# Fitting a nanobody to a YlbF family regulator

An asparagine projects from one helix of the target, a YlbF family regulator from a Spirochaetota bacterium, offering an amide that can both donate and accept hydrogen bonds. Around it, hydrophobic side chains mingle with lysines and glutamates. The binder is a 126-residue nanobody. All structures and outcomes here are computed predictions, untested by experiment.

Target sequence: MSDIEDIKQKAYELANSIAEHPVATRYFSLLQQMNEDEEALQLLSRLVEHGKKLNQKMESGEIDIENDPVSVELREALIEKPLVKEFVTAQNEYLGLIKEIMEILHHRLNP

Starting binder: QVQLVESGGGLVQAGDSLRLSCAASGRLSSFYAVAWFRQAPGKEREFVAAIILSDGSTYYADSVRGRFTISKDNAKNTVNLRMNSLKSEDTAIYYCAANYNELLLFLPKDEDNNYWGQGTQVTVSS

The two are predicted to dock like this:
Amino acid sequence: MSDIEDIKQKAYELANSIAEHPVATRYFSLLQQMNEDEEALQLLSRLVEHGKKLNQKMESGEIDIENDPVSVELREALIEKPLVKEFVTAQNEYLGLIKEIMEILHHRLNP
Amino acid sequence: QVQLVESGGGLVQAGDSLRLSCAASGRLSSFYAVAWFRQAPGKEREFVAAIILSDGSTYYADSVRGRFTISKDNAKNTVNLRMNSLKSEDTAIYYCAANYNELLLFLPKDEDNNYWGQGTQVTVSS
């Protein structure tokens, strides 16, 4: 029991270190800004829906993302609403940090 | 802090084949996607090929379709680009790029959204 409680305390300390890292603080700050901006949330929703359609097209073979009319429209919308691009960029960096930490755990536990 | 390193570039004759490799300091399979881009002198960087690492789906620019093949090698922790039937217009610096976020597939070719290698030169003489 006490050994498990010590493991939990170390996990809490790790989570605190992650939460204080600039990559995490930037991500969560932008997430809050996204949640307060309905236009930005609508644009993100359009990106997600378009992504689902592109995944279906990848299975059929030929795809030209750069000239696809919806992809062109979304690219133009992102220029006019940079908050969404900033959020997706910060999310990519945050996911990278989390993945690196998970790789350390995986490697140590499954040598 | 993940670093990407390309290798396999060189000088070849038109019609030859080359194989480029992209290696990472961490496990490549943790990325969502890996892609190859290239930049010829005086031109903008252009998309060449991509692979989605979770399911192995691939796609290609029209200029290389049927000649180039992107693949992953989990044992060697690499993503490879096999280039057949090379042409002089394939001459460029080839860059490996990776990202963790599936939403980045739908953004323009925005170089700030990827982790990048330093590039490897491919020169195809006629």
């Amino acid at each position: 029991m006490s050994d498990i409680e010590d493991i939990k305390q170390k996990a809490y300390e790790l989570a605190n270190s992650i939460a204080e890292h600039p990559v995490a603080t930037r991500y969560f700050s932008l997430l809050q800004q996204m949640n307060e901006d309905e236009e930005a949330l609508q644009l993100l929703s359009r990106l997600v829906e378009h992504g689902k359609k592109l995944n279906q097209k990848m299975e059929s073979g030929e795809i030209d993302i750069e000239n696809d009319p919806v992809s062109v429209e979304l690219r133009e919308a992102l220029i006019e609403k940079p908050l969404v691009k900033e959020f997706v960029t910060a999310q990519n960096e945050y996911l990278g940090l989390i993945k690196e930490i998970m790789e350390i755990l995986h490697h140590r536990l499954n040598p | 802090q993940v670093q990407l390193v390309e290798s396999g570039g060189g000088l070849v004759q038109a019609g030859d084949s080359l194989r480029l490799s992209c290696a990472a300091s961490g496990r490549l399979s943790s990325f969502y996607a890996v892609a190859w881009f290239r930049q010829a002198p005086g031109k903008e960087r252009e998309f060449v090929a991509a692979i989605i690492l979770s399911d192995g789906s691939t796609y290609y620019a029209d200029s290389v379709r049927g000649r180039f093949t992107i693949s992953k090698d989990n044992a060697k922790n690499t993503v490879n680009l096999r280039m057949n039937s090379l042409k002089s217009e394939d001459t460029a610096i080839y860059y490996c790029a990776a990202n963790y976020n599936e939403l980045l597939l739908f953004l323009p070719k925005d170089e700030d959204n990827n982790y990048w290698g330093q590039g490897t030169q491919v020169t195809v003489s006629s």

Numbering is sequential along each chain and follows no antibody scheme. At the start, the binder's CDR3 loop meets target N92 through the backbones of Y100, N101 and N113, while its L103, F106 and L107 rest on largely hydrophobic surface. Each candidate is built from the best design so far, the incumbent, and compared with it.

1. The candidate combines R27→K and S30→L in CDR1 with Y100→P in CDR3, and its affinity is estimated to be far lower than the incumbent's. Binder R27 originally forms a salt bridge with target E103, S30 grazes target K99 and E103, and Y100 lies against target L95, G96 and K99. The candidate cannot be placed reliably. Proline removes the aromatic ring and constrains a backbone that bonds to target N92, a plausible cause that this combination cannot isolate.

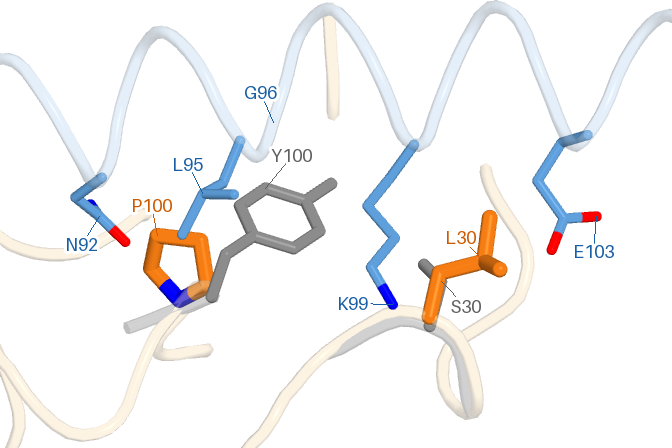
Y100→P and S30→L are overlaid on the earlier pose near target N92, L95, K99 and E103, with old side chains gray, new ones orange and target residues blue. The close-ups each come from a single predicted structure, whose polar contacts are dashed; the discussion ignores those that don't recur across predictions.

2. In the model, the CDR3 replacement L105→I seems to bind less strongly than the incumbent. The leucine only brushes target I65, and no dependable arrangement emerges for isoleucine. So light a contact does not explain the loss, although branching nearer the backbone might disturb the loop.

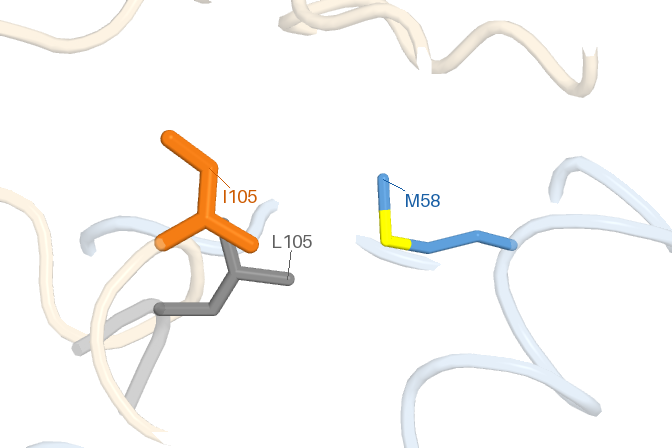
L105→I is shown beside target M58.

3. If N99→I is introduced into CDR3, binding is predicted to weaken greatly. The binder's asparagine sits just within reach of target N92, and the candidate's contacts are uncertain. Isoleucine, branched and nonpolar, may fit poorly beside that amide.

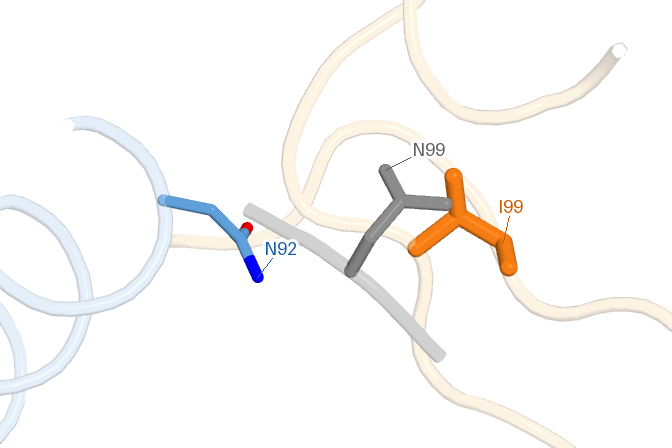
N99→I is overlaid on the earlier pose beside target N92.

4. The computed affinity conferred by L107→K in CDR3 trails the incumbent's. Leucine rests against target L78, whereas lysine has no trustworthy placement. A charged group is probably a poor partner for this hydrophobic spot.

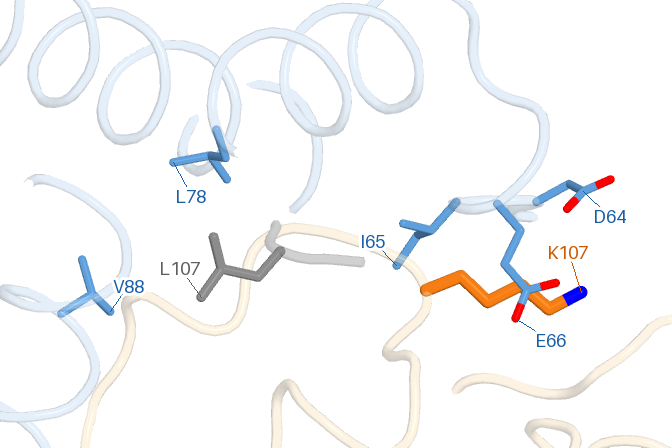
L107→K is overlaid on the earlier pose among target D64, I65, E66, L78 and V88.

5. Bearing R27→E in CDR1 with L107→T and K109→E in CDR3, the binder is expected to bind less strongly than the incumbent. Binder R27 and K109 pair with target E103 and E66 respectively, so glutamates could turn attraction into repulsion. Threonine also offers target L78 less hydrophobic surface than leucine does. The new geometry is unresolved, and the loss cannot be divided among the three.

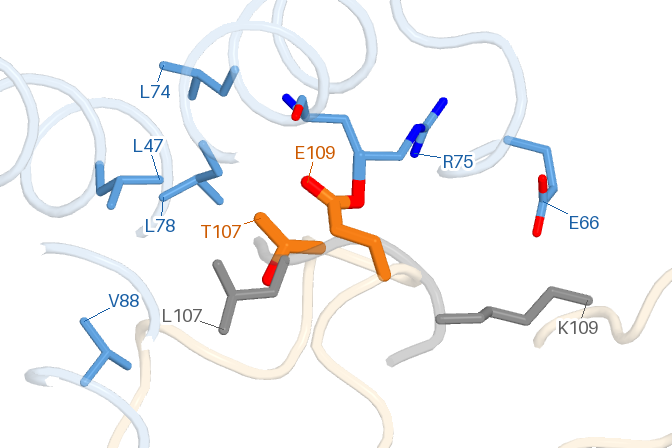
K109→E and L107→T appear with target E66, L74, R75 and L78.

6. With L104→Y in CDR3, affinity is estimated to be lower than the incumbent's. Leucine fits against target V88 and N92. The model does not settle on a position for the candidate, but the larger ring may crowd this part of the helix.

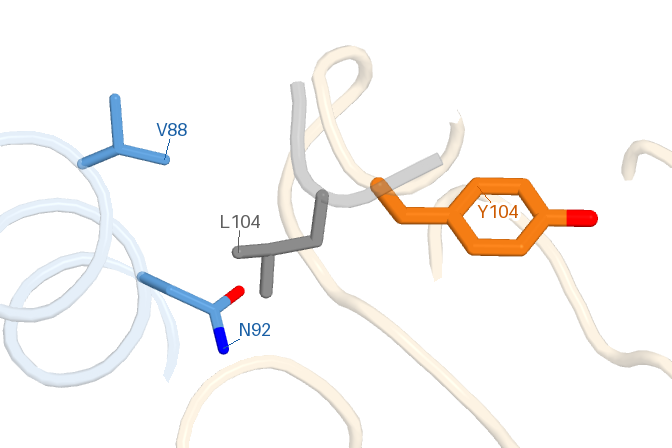
L104→Y is shown with target V88 and N92.

7. The CDR3 replacement L103→F seems, by prediction, to bind more strongly than the incumbent. Leucine touches target V48 and V88; phenylalanine keeps both and also reaches L44 and L47, suggesting that its ring fills this hydrophobic patch more completely. Elsewhere, binder L104 leaves target V88 and N92, and framework F47 takes over from binder K109 in packing against target E66. This candidate becomes the incumbent.

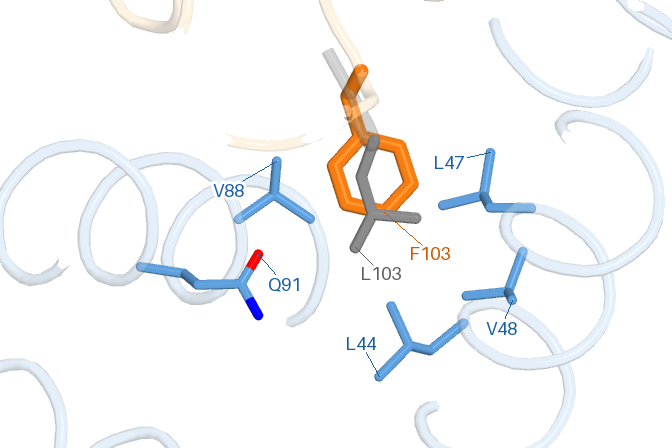
L103→F appears among target L44, L47, V48, V88 and Q91.

8. If I52→R is introduced into CDR2, modelled binding weakens sharply. Isoleucine has no persistent contact with the target, and the arginine candidate lacks a reliable pose, so the contacts leave this result unexplained.

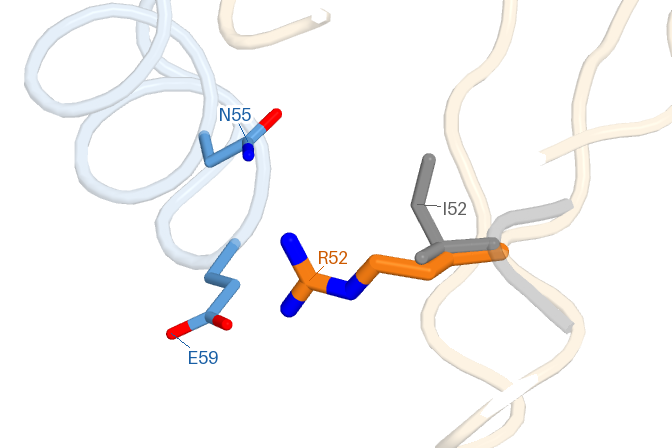
I52→R is overlaid on the earlier pose near target N55 and E59.

9. The predicted affinity conferred by Y59→R in CDR2 with N99→L and L105→G in CDR3 falls far behind the incumbent's. In the incumbent, binder Y59 and L105 both lean on target M58, and N99 lies against target N92. The new contacts cannot be assigned. Uncovering the methionine or setting a nonpolar group beside N92 could each contribute.

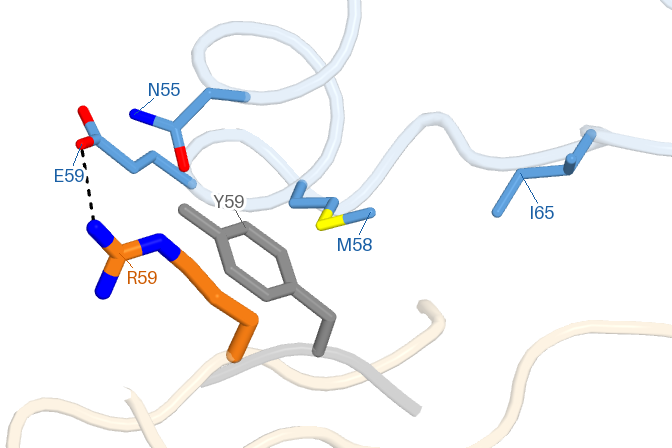
Y59→R is shown with target N55, M58, E59 and I65.

10. Bearing S30→L in CDR1, the binder is predicted to bind less strongly than the incumbent. Serine touches target K99, while leucine bonds to K99 through its backbone and rests on target E103. CDR3 gains contacts with target M58, V88 and N92, but binder F103 and F106 both lose target L47, and F106 also loses H50. Those losses may outweigh the gains.

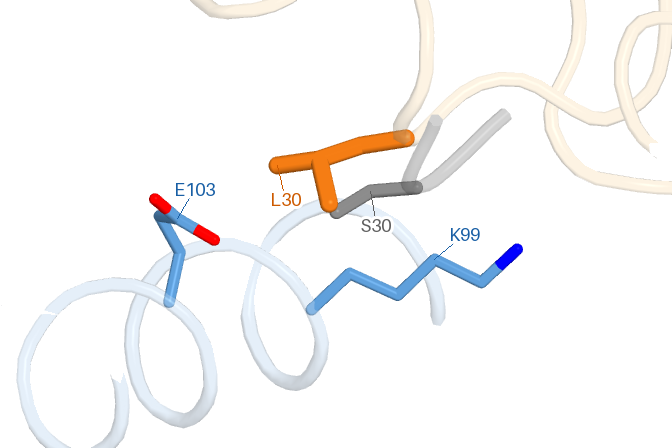
S30→L appears beside target K99 and E103.

11. For Y100→F, N101→Q and D112→K together in CDR3, affinity is estimated to be far lower than the incumbent's. Binder Y100 covers target L95, G96 and K99, N101 hydrogen-bonds to target Q91 and the V88 backbone, and D112 forms a salt bridge with target K85. No clear pose emerges. The missing hydroxyl, the longer amide and a positive charge facing K85 are all possible causes.

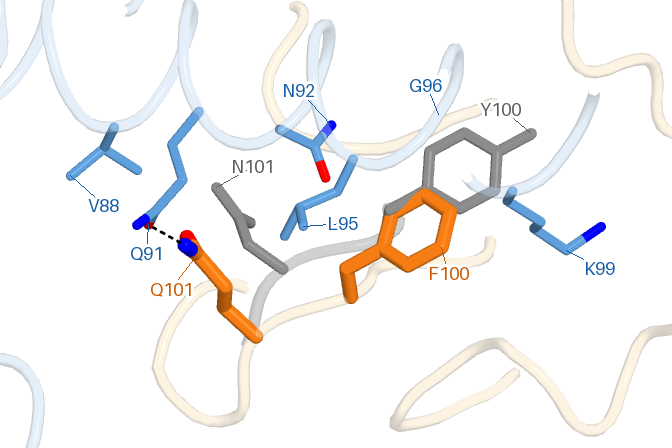
Y100→F and N101→Q are shown with target V88, Q91, N92, L95, G96 and K99.

12. In the model, the CDR1 replacement S30→D seems to bind about as strongly as the incumbent. Aspartate keeps serine's contact with target K99 but brings negative charge near target E103. That repulsion may offset new hydrogen bonds to target E100 and N55 and a salt bridge from binder K109 to target E66. The replacement is not retained.

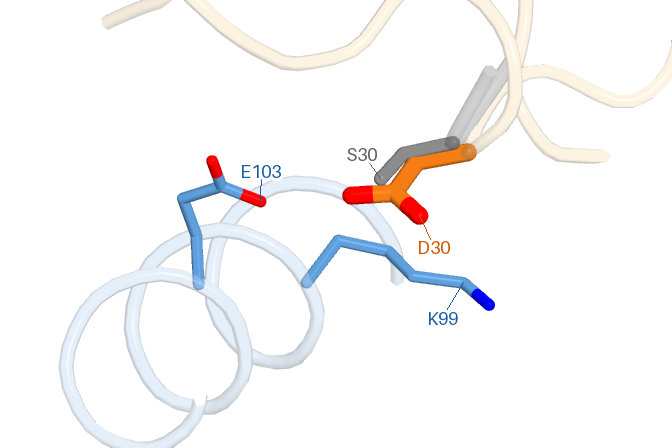
S30→D appears beside target K99 and E103.

13. If N101→Y is introduced into CDR3, binding is expected to weaken greatly. Asparagine nestles against target N92 while bonding to target Q91 and the V88 backbone. Tyrosine's position is uncertain, but its ring is probably too large to reproduce this compact arrangement.

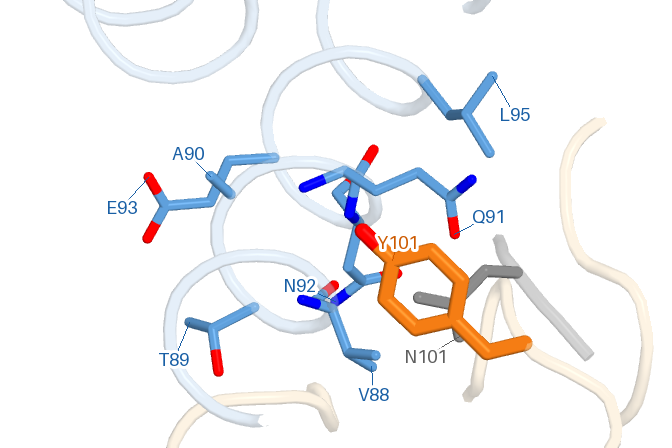
N101→Y is overlaid on the earlier pose near target V88, Q91, N92 and L95.

14. The computed affinity conferred by D110→Y in CDR3 trails the incumbent's. Aspartate's salt bridge with target K85 gives way to packing against target L78 and K85, and the binder shifts. Contacts form with target K99, M58 and V88, but binder N101 loses its bond to the V88 backbone, F47 leaves target E66, and F106 leaves target L47. The added packing apparently cannot repay these losses.

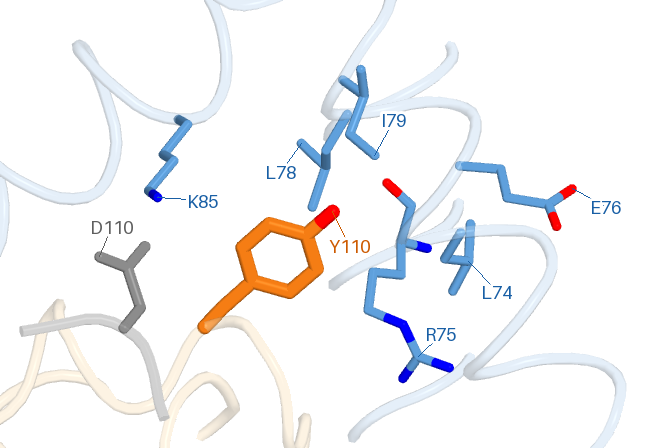
D110→Y is shown with target R75, L78, I79 and K85.

15. Bearing S30→L in CDR1, I52→R in CDR2 and F106→V in CDR3, the binder is predicted to bind more strongly than the incumbent. Where serine touches only target K99, L30 adds a backbone hydrogen bond to it and reaches target E100 and E103. R52 skims target N55 from a previously idle position. V106 gives up the ring's contacts with target L47, H50, G51 and L54, but its backbone bonds to target R75. Binder Y59 gains a bond to the target's I63 backbone, Y100 trades packing on target K99 for N92, and N101 loses its bond to target Q91. Since S30→L and I52→R each fare worse alone, the replacements appear to depend on one another; F106→V is never tried separately and cannot take sole credit. All three are carried forward.

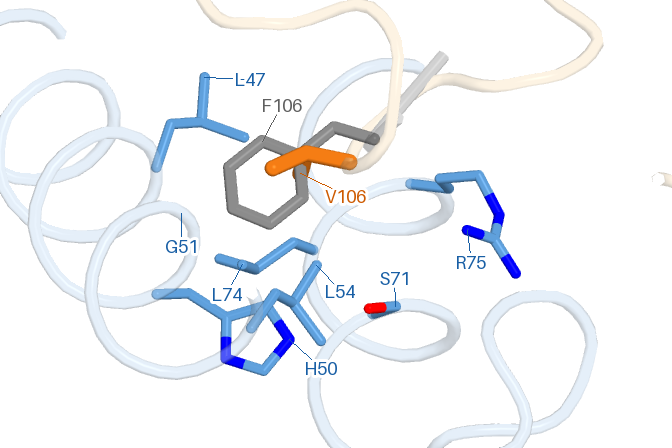
F106→V appears among target L47, H50, G51, L54 and R75.

16. With N99→S in CDR3, affinity is estimated to be higher than the incumbent's. Asparagine scarcely reaches target N92, whereas serine hydrogen-bonds to it, and binder V106 gains contact with target H50. A small polar side chain seems to suit this position, consistent with the poor predictions for isoleucine and, in combination, leucine. The replacement is kept.

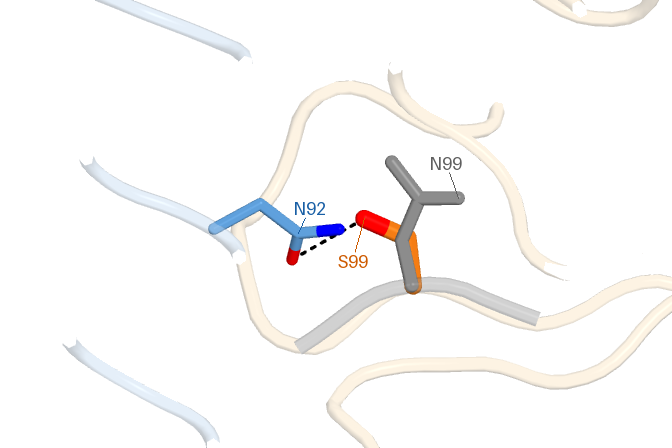
N99→S is shown beside target N92.

Candidate 16 is the best design overall. It carries S30→L, I52→R, N99→S, L103→F and F106→V, and is predicted to bind far more strongly than the starting binder, with a confidently modelled interface.

Final binder: QVQLVESGGGLVQAGDSLRLSCAASGRLSLFYAVAWFRQAPGKEREFVAAIRLSDGSTYYADSVRGRFTISKDNAKNTVNLRMNSLKSEDTAIYYCAASYNEFLLVLPKDEDNNYWGQGTQVTVSS

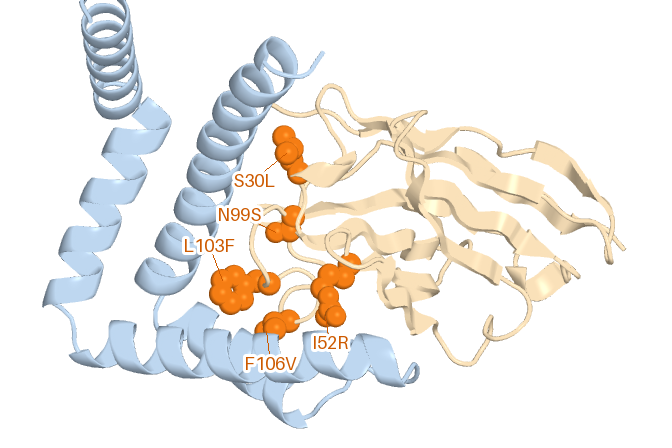
The whole final complex shows the target in pale blue and the binder in pale orange, with side chains that differ from the start as orange spheres.

Against this target, the predictions favor a CDR3 that surrounds target N92 with hydrogen bonds, using small polar side chains at binder positions 99 and 101 and the backbones of Y100, N101 and N113. They favor phenylalanine at 103 for target L47, V48 and V88, leucines at 104, 105 and 107, and aspartates at 110 and 112 facing target K85. Binder Y59 and L105 cover target M58 and I65. Binder L30, R52 and V106 are supported only as a set, with R52 forming a salt bridge to target E59 in the final model. The predictions disfavor tyrosine at 101, 104 or 110, bulky nonpolar residues at 99 and lysine at 107. On the weaker evidence of combined replacements, they also disfavor proline at 100 and reversing the charges that pair with the target.